Interviewer: The target is a predicted SnoaL-like aldol condensation-catalyzing enzyme from Streptomyces: MSSHQVHFVSEYLETVWNQGQTDLADKYLAADLIQHNPNLPDGREPLVEFIKGFRKQLPDARFEIKRAASSGELVFVHTHFRATATDRGSVVVEIFRLEGGLIVEHWDVRDEIPETTVSGHDVV

The starting binder is a nanobody, numbered sequentially along its chain: QVQLVESGGGLVQPGGSLRLSCAASGFLPGNTVMAWFRQAPGKEREGVSWLFDFLLASTYVDSVKDRFTISRHNANNTVYLQMNMLKPEDTAIYYCAARDFLKGRFTPENADYWGQGTQVTVSS

The predicted pose of the binder on its target:
């Protein structure tokens, strides 16, 4: 059950964001998606338009899933985002609420990836 | 009524450093891409660096990668270009520019706003 939800969200990130197959967005996103990202309005349609612009502007960008877990209706995905293959990138935690087999609500948190860390371990 | 004003150019010896500033006034939406372009004598304007602050990402043309760093300080709405290890081929007029992310790739031909430019000269 929980691994099924993680696989669904992982497939969404790969198919729609990494591969840019926005014509498949209806498979994953509810039309009335509730959005908590400060730069996006509610709804599937405006999110799809943002992703189209994202793919045009950053054709080599990718979200690499590092860790993921689910709890109840929520799925948490820890990702390494790179705008280009050689970009140090950023860390993004994506949070999705699933209802009726669709993503109905989204949050994210982003932070910079420093060149070095006190421990010597990467933040991703 | 957006205005972009560059500063910080000048004459510097090879191997030296400069920091360019781009002060923005007027309203720029949160999904605005800020960028630096440059035009060397006898050459076409070329992209140098793009800041996707809302994604915590930046990109660079290969010739300046690891030498130049684009950044923004939120408190003063100013974009910087830190230029280290400067070479004579970095001699150019440097322009700050802005473009709506959703309009697609940011090229010298399609900026929404341009600054007037600041001269950087690298010579002994």
């Amino acid at each position: 059950m929980s691994s099924h939800q993680v696989h669904f969200v992982s497939e969404y990130l790969e198919t729609v964001w990494n591969q840019g197959q926005t014509d498949l967005a209806d498979k994953y996103l509810a039309a009335d998606l509730i959005q908590h990202n400060p730069n996006l309005p509610d709804g599937r349609e405006p999110l799809v338009e943002f992703i189209k612009g994202f793919r045009k502007q950053l054709p080599d960008a990718r979200f690499e899933i590092k860790r993921a877990a689910s709890s109840g209706e929520l799925v948490f995905v820890h990702t390494h985002f790179r705008a280009t293959a050689t970009d140090r990138g950023s860390v993004v935690v994506e949070i999705f609420r699933l209802e009726g087999g669709l993503i109905v609500e989204h949050w994210d948190v982003r932070d910079e990836i420093p060149e070095t860390t006190v421990s010597g371990h990467d933040v991703v | 009524q957006v205005q972009l004003v560059e500063s910080g150019g000048g004459l510097v010896q090879p191997g030296g450093s400069l920091r360019l500033s781009c002060a923005a006034s007027g309203f720029l939406p949160g999904n605005t891409v800020m960028a630096w372009f440059r035009q060397a004598p006898g050459k076409e304007r070329e992209g140098v660096s793009w800041l996707f602050d809302f994604l915590l990402a930046s990109t660079y043309v290969d010739s300046v990668k690891d030498r130049f760093t684009i950044s923004r300080h939120n408190a003063n709405n100013t974009v910087y270009l830190q230029m280290n290890m400067l070479k004579p081929e970095d001699t150019a007029i440097y322009y700050c520019a802005a473009r709506d992310f959703l309009k697609g790739r940011f090229t010298p031909e399609n900026a929404d706003y341009w600054g007037q430019g600041t001269q950087v000269t690298v010579s002994s």

Designer: Every structure and outcome here reflects a computed prediction of the interface, not a laboratory measurement.

Interviewer: What happens with L56->G, in the binder's CDR2?

Designer: Predicted affinity falls. Leucine rests against the target's strand residues S90, R110, D111 and E112, whereas glycine only grazes S90 and R110. Removing the side chain probably leaves that surface poorly covered. The starting design stays.

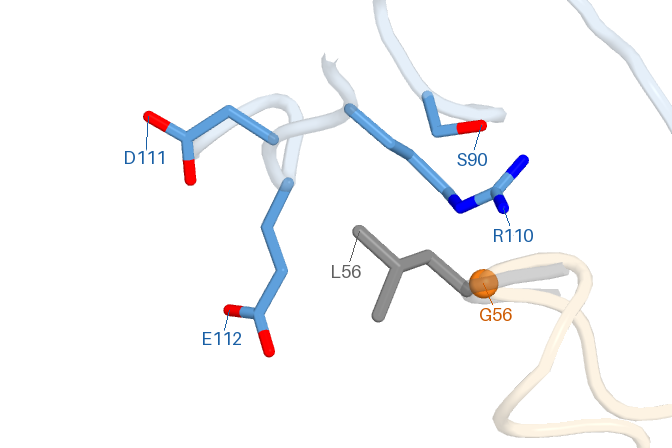
Binder L56->G beside target S90, R110, D111 and E112, with the old side chain gray, the new one orange and target residues blue. Throughout, dashed lines are the polar contacts of just the one model drawn; the discussion ignores those that don't recur across predictions.

Interviewer: What about R105->D, in CDR3?

Designer: This variant is expected to be a stronger binder. Arginine hardly reaches the target's helical K56 and Q57, while aspartate settles against K56 and forms a salt bridge with it. Replacing a positive charge with a negative one beside a lysine is the likely benefit. This becomes the best design so far.

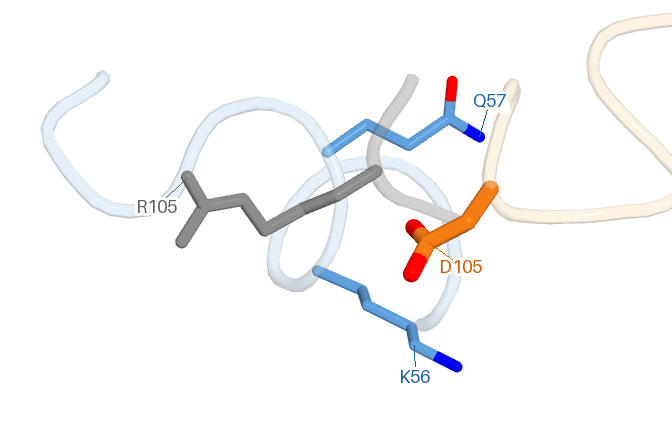
Binder R105->D beside target K56 and Q57.

Interviewer: How does it fare with V33->T in CDR1 and L56->Q added?

Designer: Predicted affinity drops, and neither mutation is kept. Binder position 33 only brushes target Q57 either way. Glutamine at 56 lies against target R110 and D111 and hydrogen-bonds to the D111 backbone, but gives up leucine's packing on S90 and E112. The bond may not repay that loss, though the two mutations' effects cannot be separated.

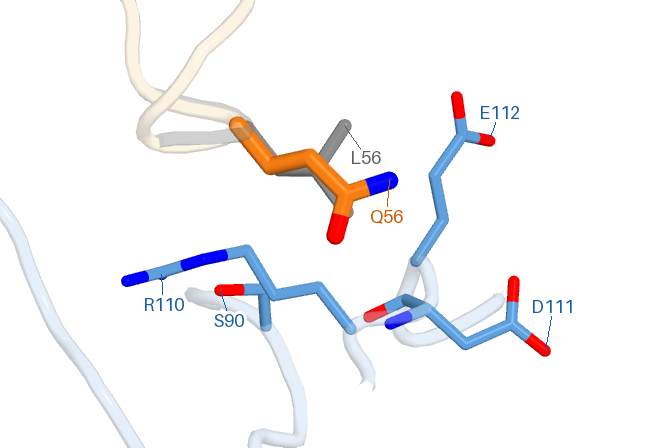
Binder L56->Q with target S90, R110, D111 and E112.

Interviewer: And N31->H in CDR1 together with F101->W in CDR3?

Designer: Predicted affinity rises, so both enter the best design so far. Asparagine makes only glancing contact with the target's loop residue N39 in this comparison, while histidine's backbone hydrogen-bonds to it. Tryptophan covers the same target helix residues as phenylalanine, F50, G53, F54 and Q57, although the backbone bonds from binder positions 101 and 104 to Q57 disappear. Elsewhere, binder L55, L102 and D105 gain packing against target F81, P41 and Q57, respectively. A larger ring may suit this aromatic patch, but the gain belongs to the pair.

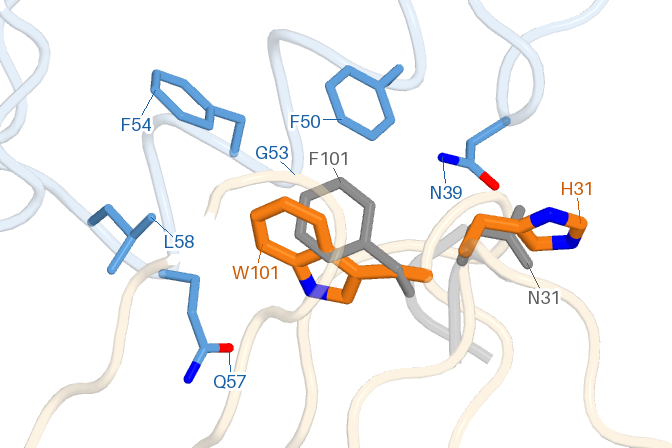
Binder F101->W and N31->H with target N39, F50, G53, F54, Q57 and L58.

Interviewer: What comes of F54->Y in the binder's CDR2 with L102->G in CDR3?

Designer: The result is expected to be a much weaker binder, and both are dropped. Tyrosine retains phenylalanine's contacts with target N39, F50 and R110. Glycine loses leucine's hold on target P41 and merely skims E49. The salt bridge from binder D105 and the hydrogen bond from binder H31 also go, despite some gains elsewhere. Either the added hydroxyl or a more flexible CDR3 could be responsible.

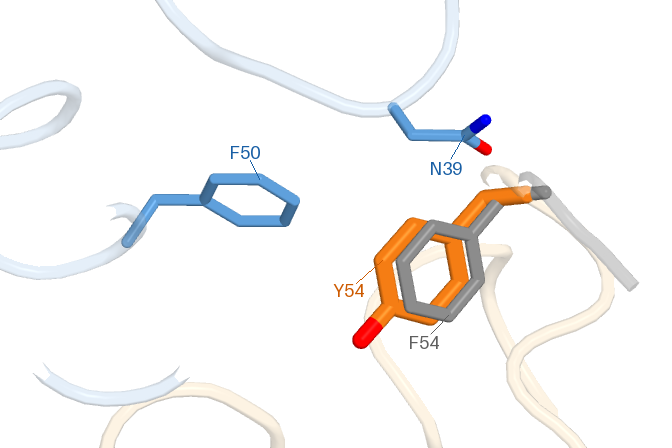
Binder F54->Y near target N39 and F50.

Interviewer: How about L55->F in CDR2 with L102->N?

Designer: Predicted affinity falls sharply, so both leucines stay. Binder L55 sits against target F54 and F81, and phenylalanine additionally reaches W17, F50, L58 and F63. Asparagine at 102 loses target P41 and scarcely meets E49 and F50, while binder H31 and F106 lose backbone hydrogen bonds. The larger ring may crowd its neighbours, or asparagine may be too polar for its site. A wider spread of contacts need not mean a better fit.

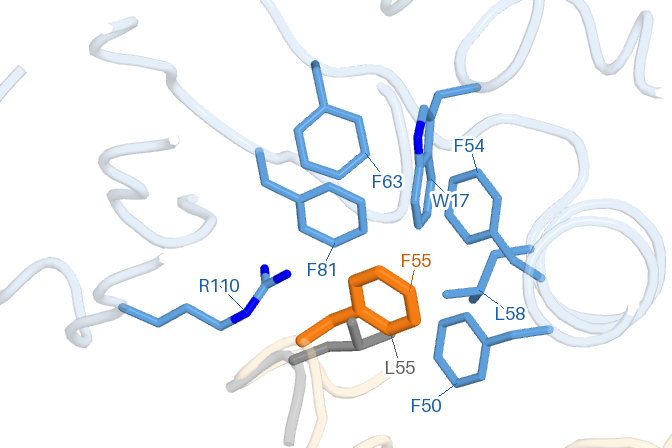
Binder L55->F among target W17, F50, F54, L58, F63, F81 and R110.

Interviewer: What does L56->S do?

Designer: It makes for a much weaker binder in the prediction. Serine only brushes target S90, R110 and E112, where leucine lies firmly across those and D111. A short polar side chain seems unable to span these strands, and leucine is retained.

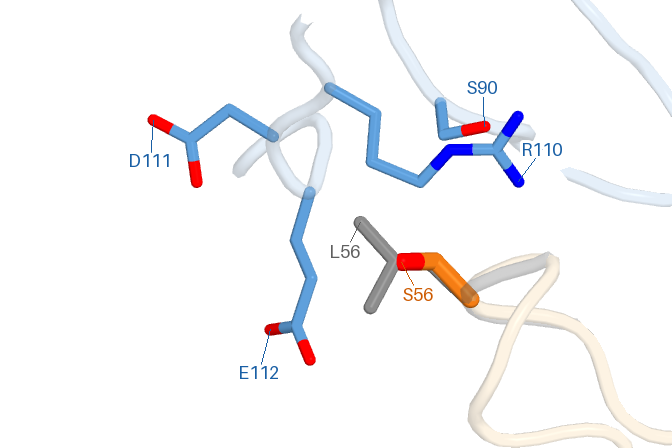
Binder L56->S against target S90, R110, D111 and E112.

Interviewer: And W101->M?

Designer: Predicted affinity goes down. Methionine still meets target F50, G53 and F54, but not Q57. The binder also loses H31's hydrogen bond, L102's packing on target P41 and D105's salt bridge. A flexible chain probably supports this region less well than a broad, rigid ring, so W101 remains.

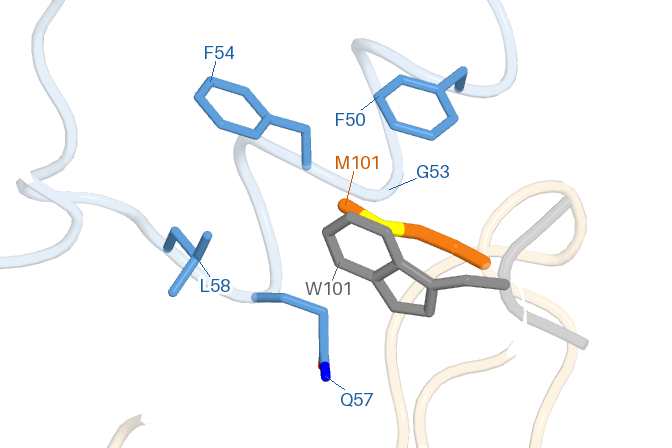
Binder W101->M beside target F50, G53, F54, Q57 and L58.

Interviewer: What about the adjacent mutations L55->I and L56->W?

Designer: Together they bring a large fall in predicted affinity, and neither is kept. Isoleucine holds on to target F81 but loses target F54 and the backbone bond to S90. Tryptophan contacts the same strand residues as leucine, and the binder's framework K65 loses its hydrogen bond to target T86. Isoleucine's branching near the backbone or tryptophan's bulk could fit poorly, but this variant cannot tell them apart.

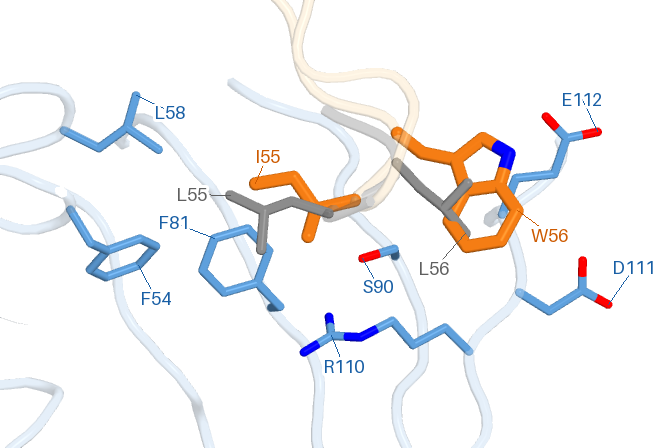
Binder L56->W and L55->I with target F54, L58, F81, S90, R110, D111 and E112.

Interviewer: How do H31->T and, in CDR3, G104->Y turn out?

Designer: This is expected to be a stronger binder, and it becomes the best design so far. Threonine trades the bond to target N39 for packing on F50. Where glycine hardly touches target G53, tyrosine lies along K52, G53 and K56, hydrogen-bonds to E49 and bonds through its backbone to Q57. Binder W101 gains hydrogen bonds to target F50 and Q57 and contact with L58, though some packing by other residues on target P41 and Q57 is lost. Covering more of the helix plausibly helps, but neither mutation is tested alone.

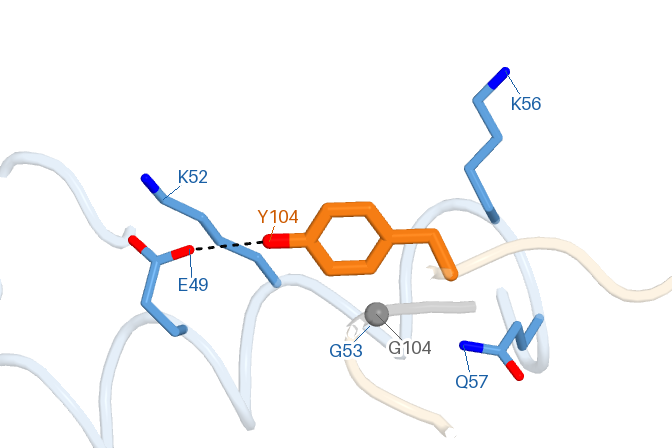
Binder G104->Y alongside target E49, K52, G53, K56 and Q57.

Interviewer: What happens with L56->K on that binder?

Designer: Predicted affinity is essentially unchanged, and leucine stays. The new lysine keeps the packing on target R110, D111 and E112 but not S90, which gains a bond from the backbone of binder L55. Lysine's long hydrocarbon stem probably stands in for leucine, with its charge tolerated near the acidic residues.

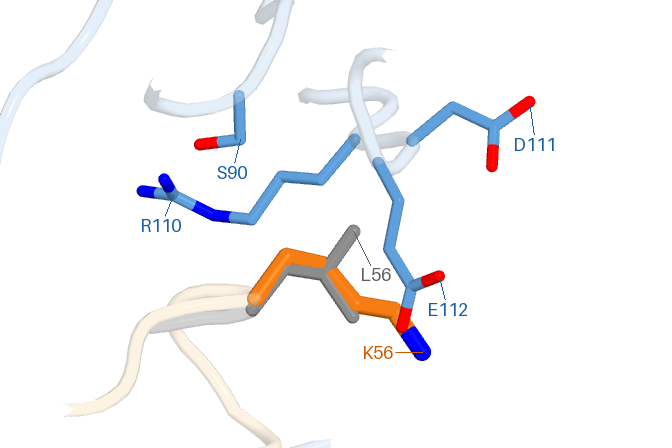
Binder L56->K with target S90, R110, D111 and E112.

Interviewer: And L56->D?

Designer: A much weaker binder is expected, so it is set aside. Aspartate forms a salt bridge with target R110, but loses leucine's packing and puts a negative charge close to target E112. Binder K65 and W101 also lose hydrogen bonds. Repulsion and lost coverage appear to outweigh the salt bridge, so a charge has to be judged against all its neighbours.

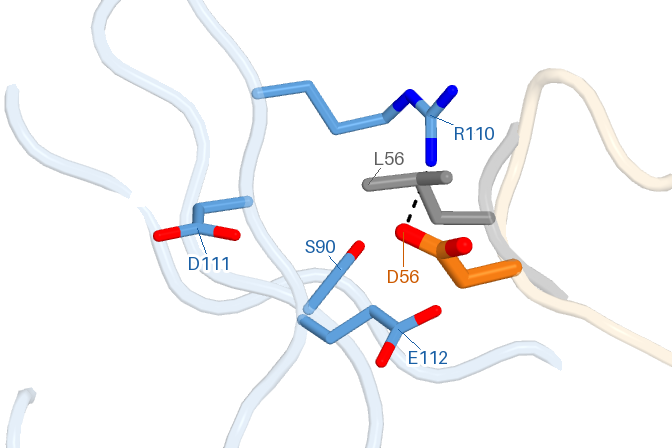
Binder L56->D near target S90, R110, D111 and E112.

Interviewer: What about F52->W with T59->P, both in CDR2?

Designer: Predicted affinity falls steeply, and neither is carried forward. Beforehand, binder F52 rests on target L58, and T59 lightly touches target L58 and T84. The variant has no reliably predicted arrangement, so its contacts cannot explain the result. Extra bulk or proline's constraint on the backbone are only possibilities.

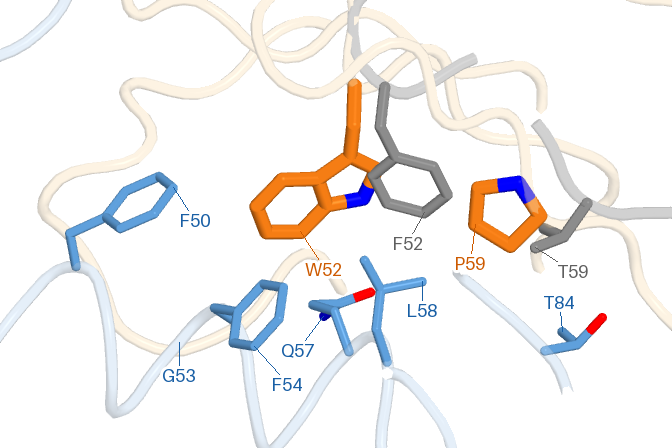
Binder F52->W and T59->P with target F50, G53, F54, Q57, L58 and T84.

Interviewer: How does F52->Y combined with W101->F compare?

Designer: It is expected to be a weaker binder, leaving the best design so far unchanged. Tyrosine preserves the contact with target L58. Phenylalanine at 101 keeps most of the helix packing, but loses tryptophan's reach to L58 and its hydrogen bond to the target's F50 backbone. Binder T31 also shifts from target F50 to N39.

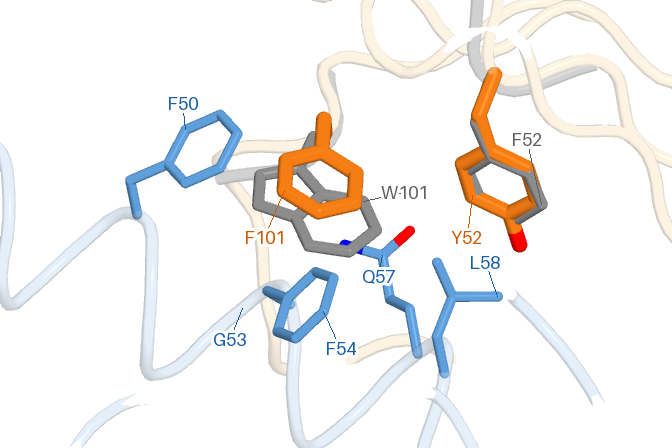
Binder W101->F and F52->Y beside target F50, G53, F54, Q57 and L58.

Interviewer: And W101->F by itself?

Designer: Predicted affinity falls here too, so tryptophan stays. The contact with target L58 and the bond to the F50 backbone vanish again, along with contacts made by binder T31, L55 and K65. This isolates position 101 and suggests that tryptophan's larger surface and ring NH, a hydrogen-bond donor that phenylalanine lacks, are useful here.

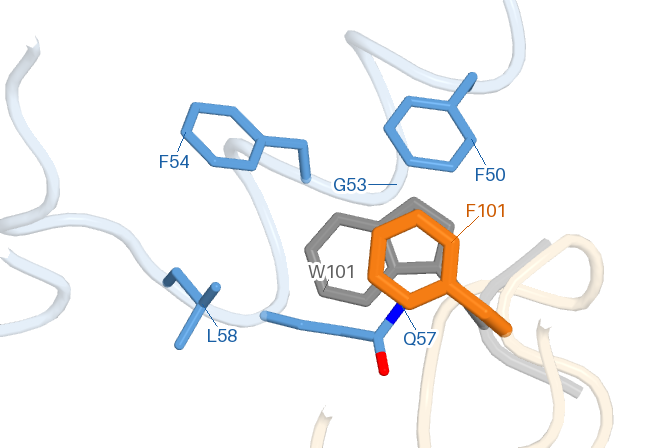
Binder W101->F against target F50, G53, F54, Q57 and L58.

Interviewer: What does F52->V give?

Designer: A far weaker binder, according to the prediction. Valine scarcely reaches target L58, on which phenylalanine rests, and binder T31, L55 and W101 lose interactions with target F50, F81 and Q57, respectively. The ring may brace the surrounding interface as well as making its own contact. F52 is kept.

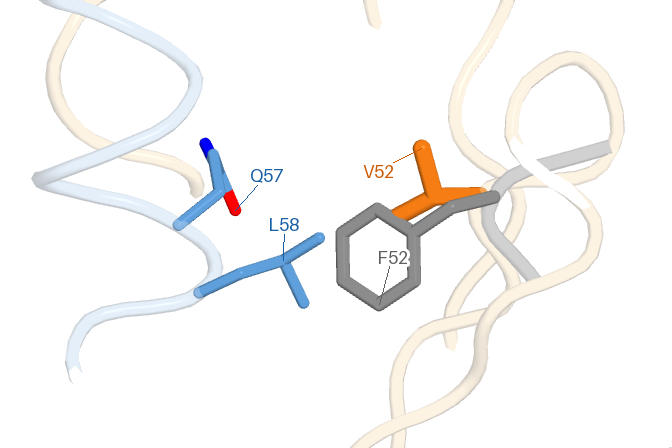
Binder F52->V near target Q57 and L58.

Interviewer: What about the binder's F54->Y alone?

Designer: Predicted affinity drops a long way, and phenylalanine stays. Both rings lie against target F50, so the direct contact does not explain it. Binder T31 moves from target F50 to N39, L55 loses target F81, and W101 loses its bond to the F50 backbone. Perhaps accommodating a hydroxyl in this nonpolar region displaces the neighbours, which could also have contributed when it was paired with L102->G.

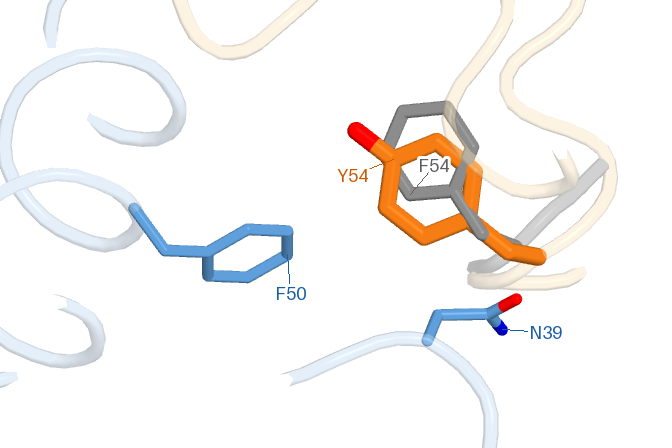
Binder F54->Y beside target N39 and F50.

Interviewer: How does L56->S fare now that the binder carries T31 and Y104?

Designer: Again it is expected to be a much weaker binder, and leucine remains. Packing across target S90, R110, D111 and E112 dwindles to light touches, and binder D105 comes away from target K56. Seeing this in both backgrounds supports a need for a longer side chain, though the contacts do not explain why glycine costs less in the starting design.

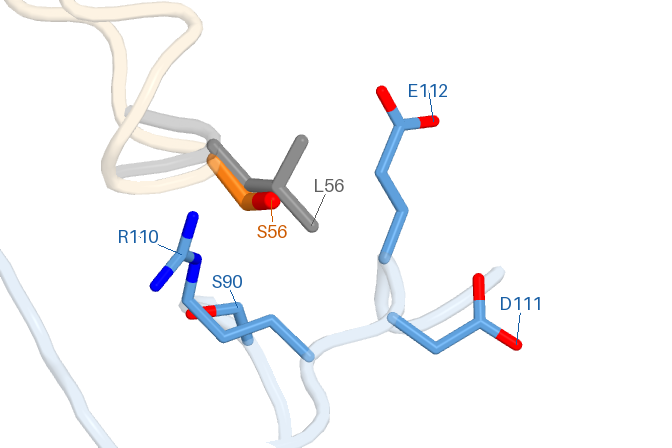
Binder L56->S with target S90, R110, D111 and E112.

Interviewer: Which design is best overall?

Designer: The one carrying N31->T, F101->W, G104->Y and R105->D relative to the start. It is expected to be a much stronger binder than the starting nanobody, and its interface is confidently predicted. Its sequence is: QVQLVESGGGLVQPGGSLRLSCAASGFLPGTTVMAWFRQAPGKEREGVSWLFDFLLASTYVDSVKDRFTISRHNANNTVYLQMNMLKPEDTAIYYCAARDWLKYDFTPENADYWGQGTQVTVSS

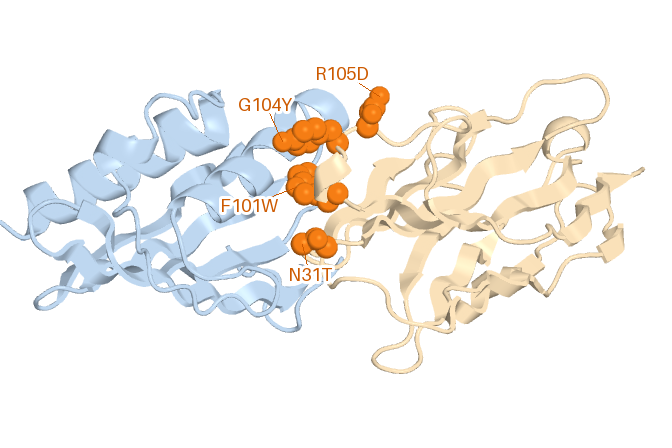
The whole final complex, with the target pale blue, the binder pale orange and the side chains that differ from the start as orange spheres.

Interviewer: What does this target want from a binder?

Designer: Along the target helix from E49 to Q57, the predictions favor broad aromatic side chains that can also hydrogen-bond. Tryptophan at binder 101 has the clearest support, while Y104 is favored in combination with T31. Aspartate at 105 suits the neighbouring target K56, although the final model shows packing there without the salt bridge.

In CDR2, they favor phenylalanine at 52 against target L58 and at 54 against target F50. Position 56 needs enough hydrocarbon length to lie across the target's strands, which leucine or lysine supplies. Leucines at 55 and 102 complete the nonpolar contact, though both are only changed in paired mutations.

The predictions argue against glycine, serine or aspartate at binder 56, a ring hydroxyl at 54, and smaller side chains at 52 or 101. They also discourage giving up close packing to gain an isolated hydrogen bond or salt bridge.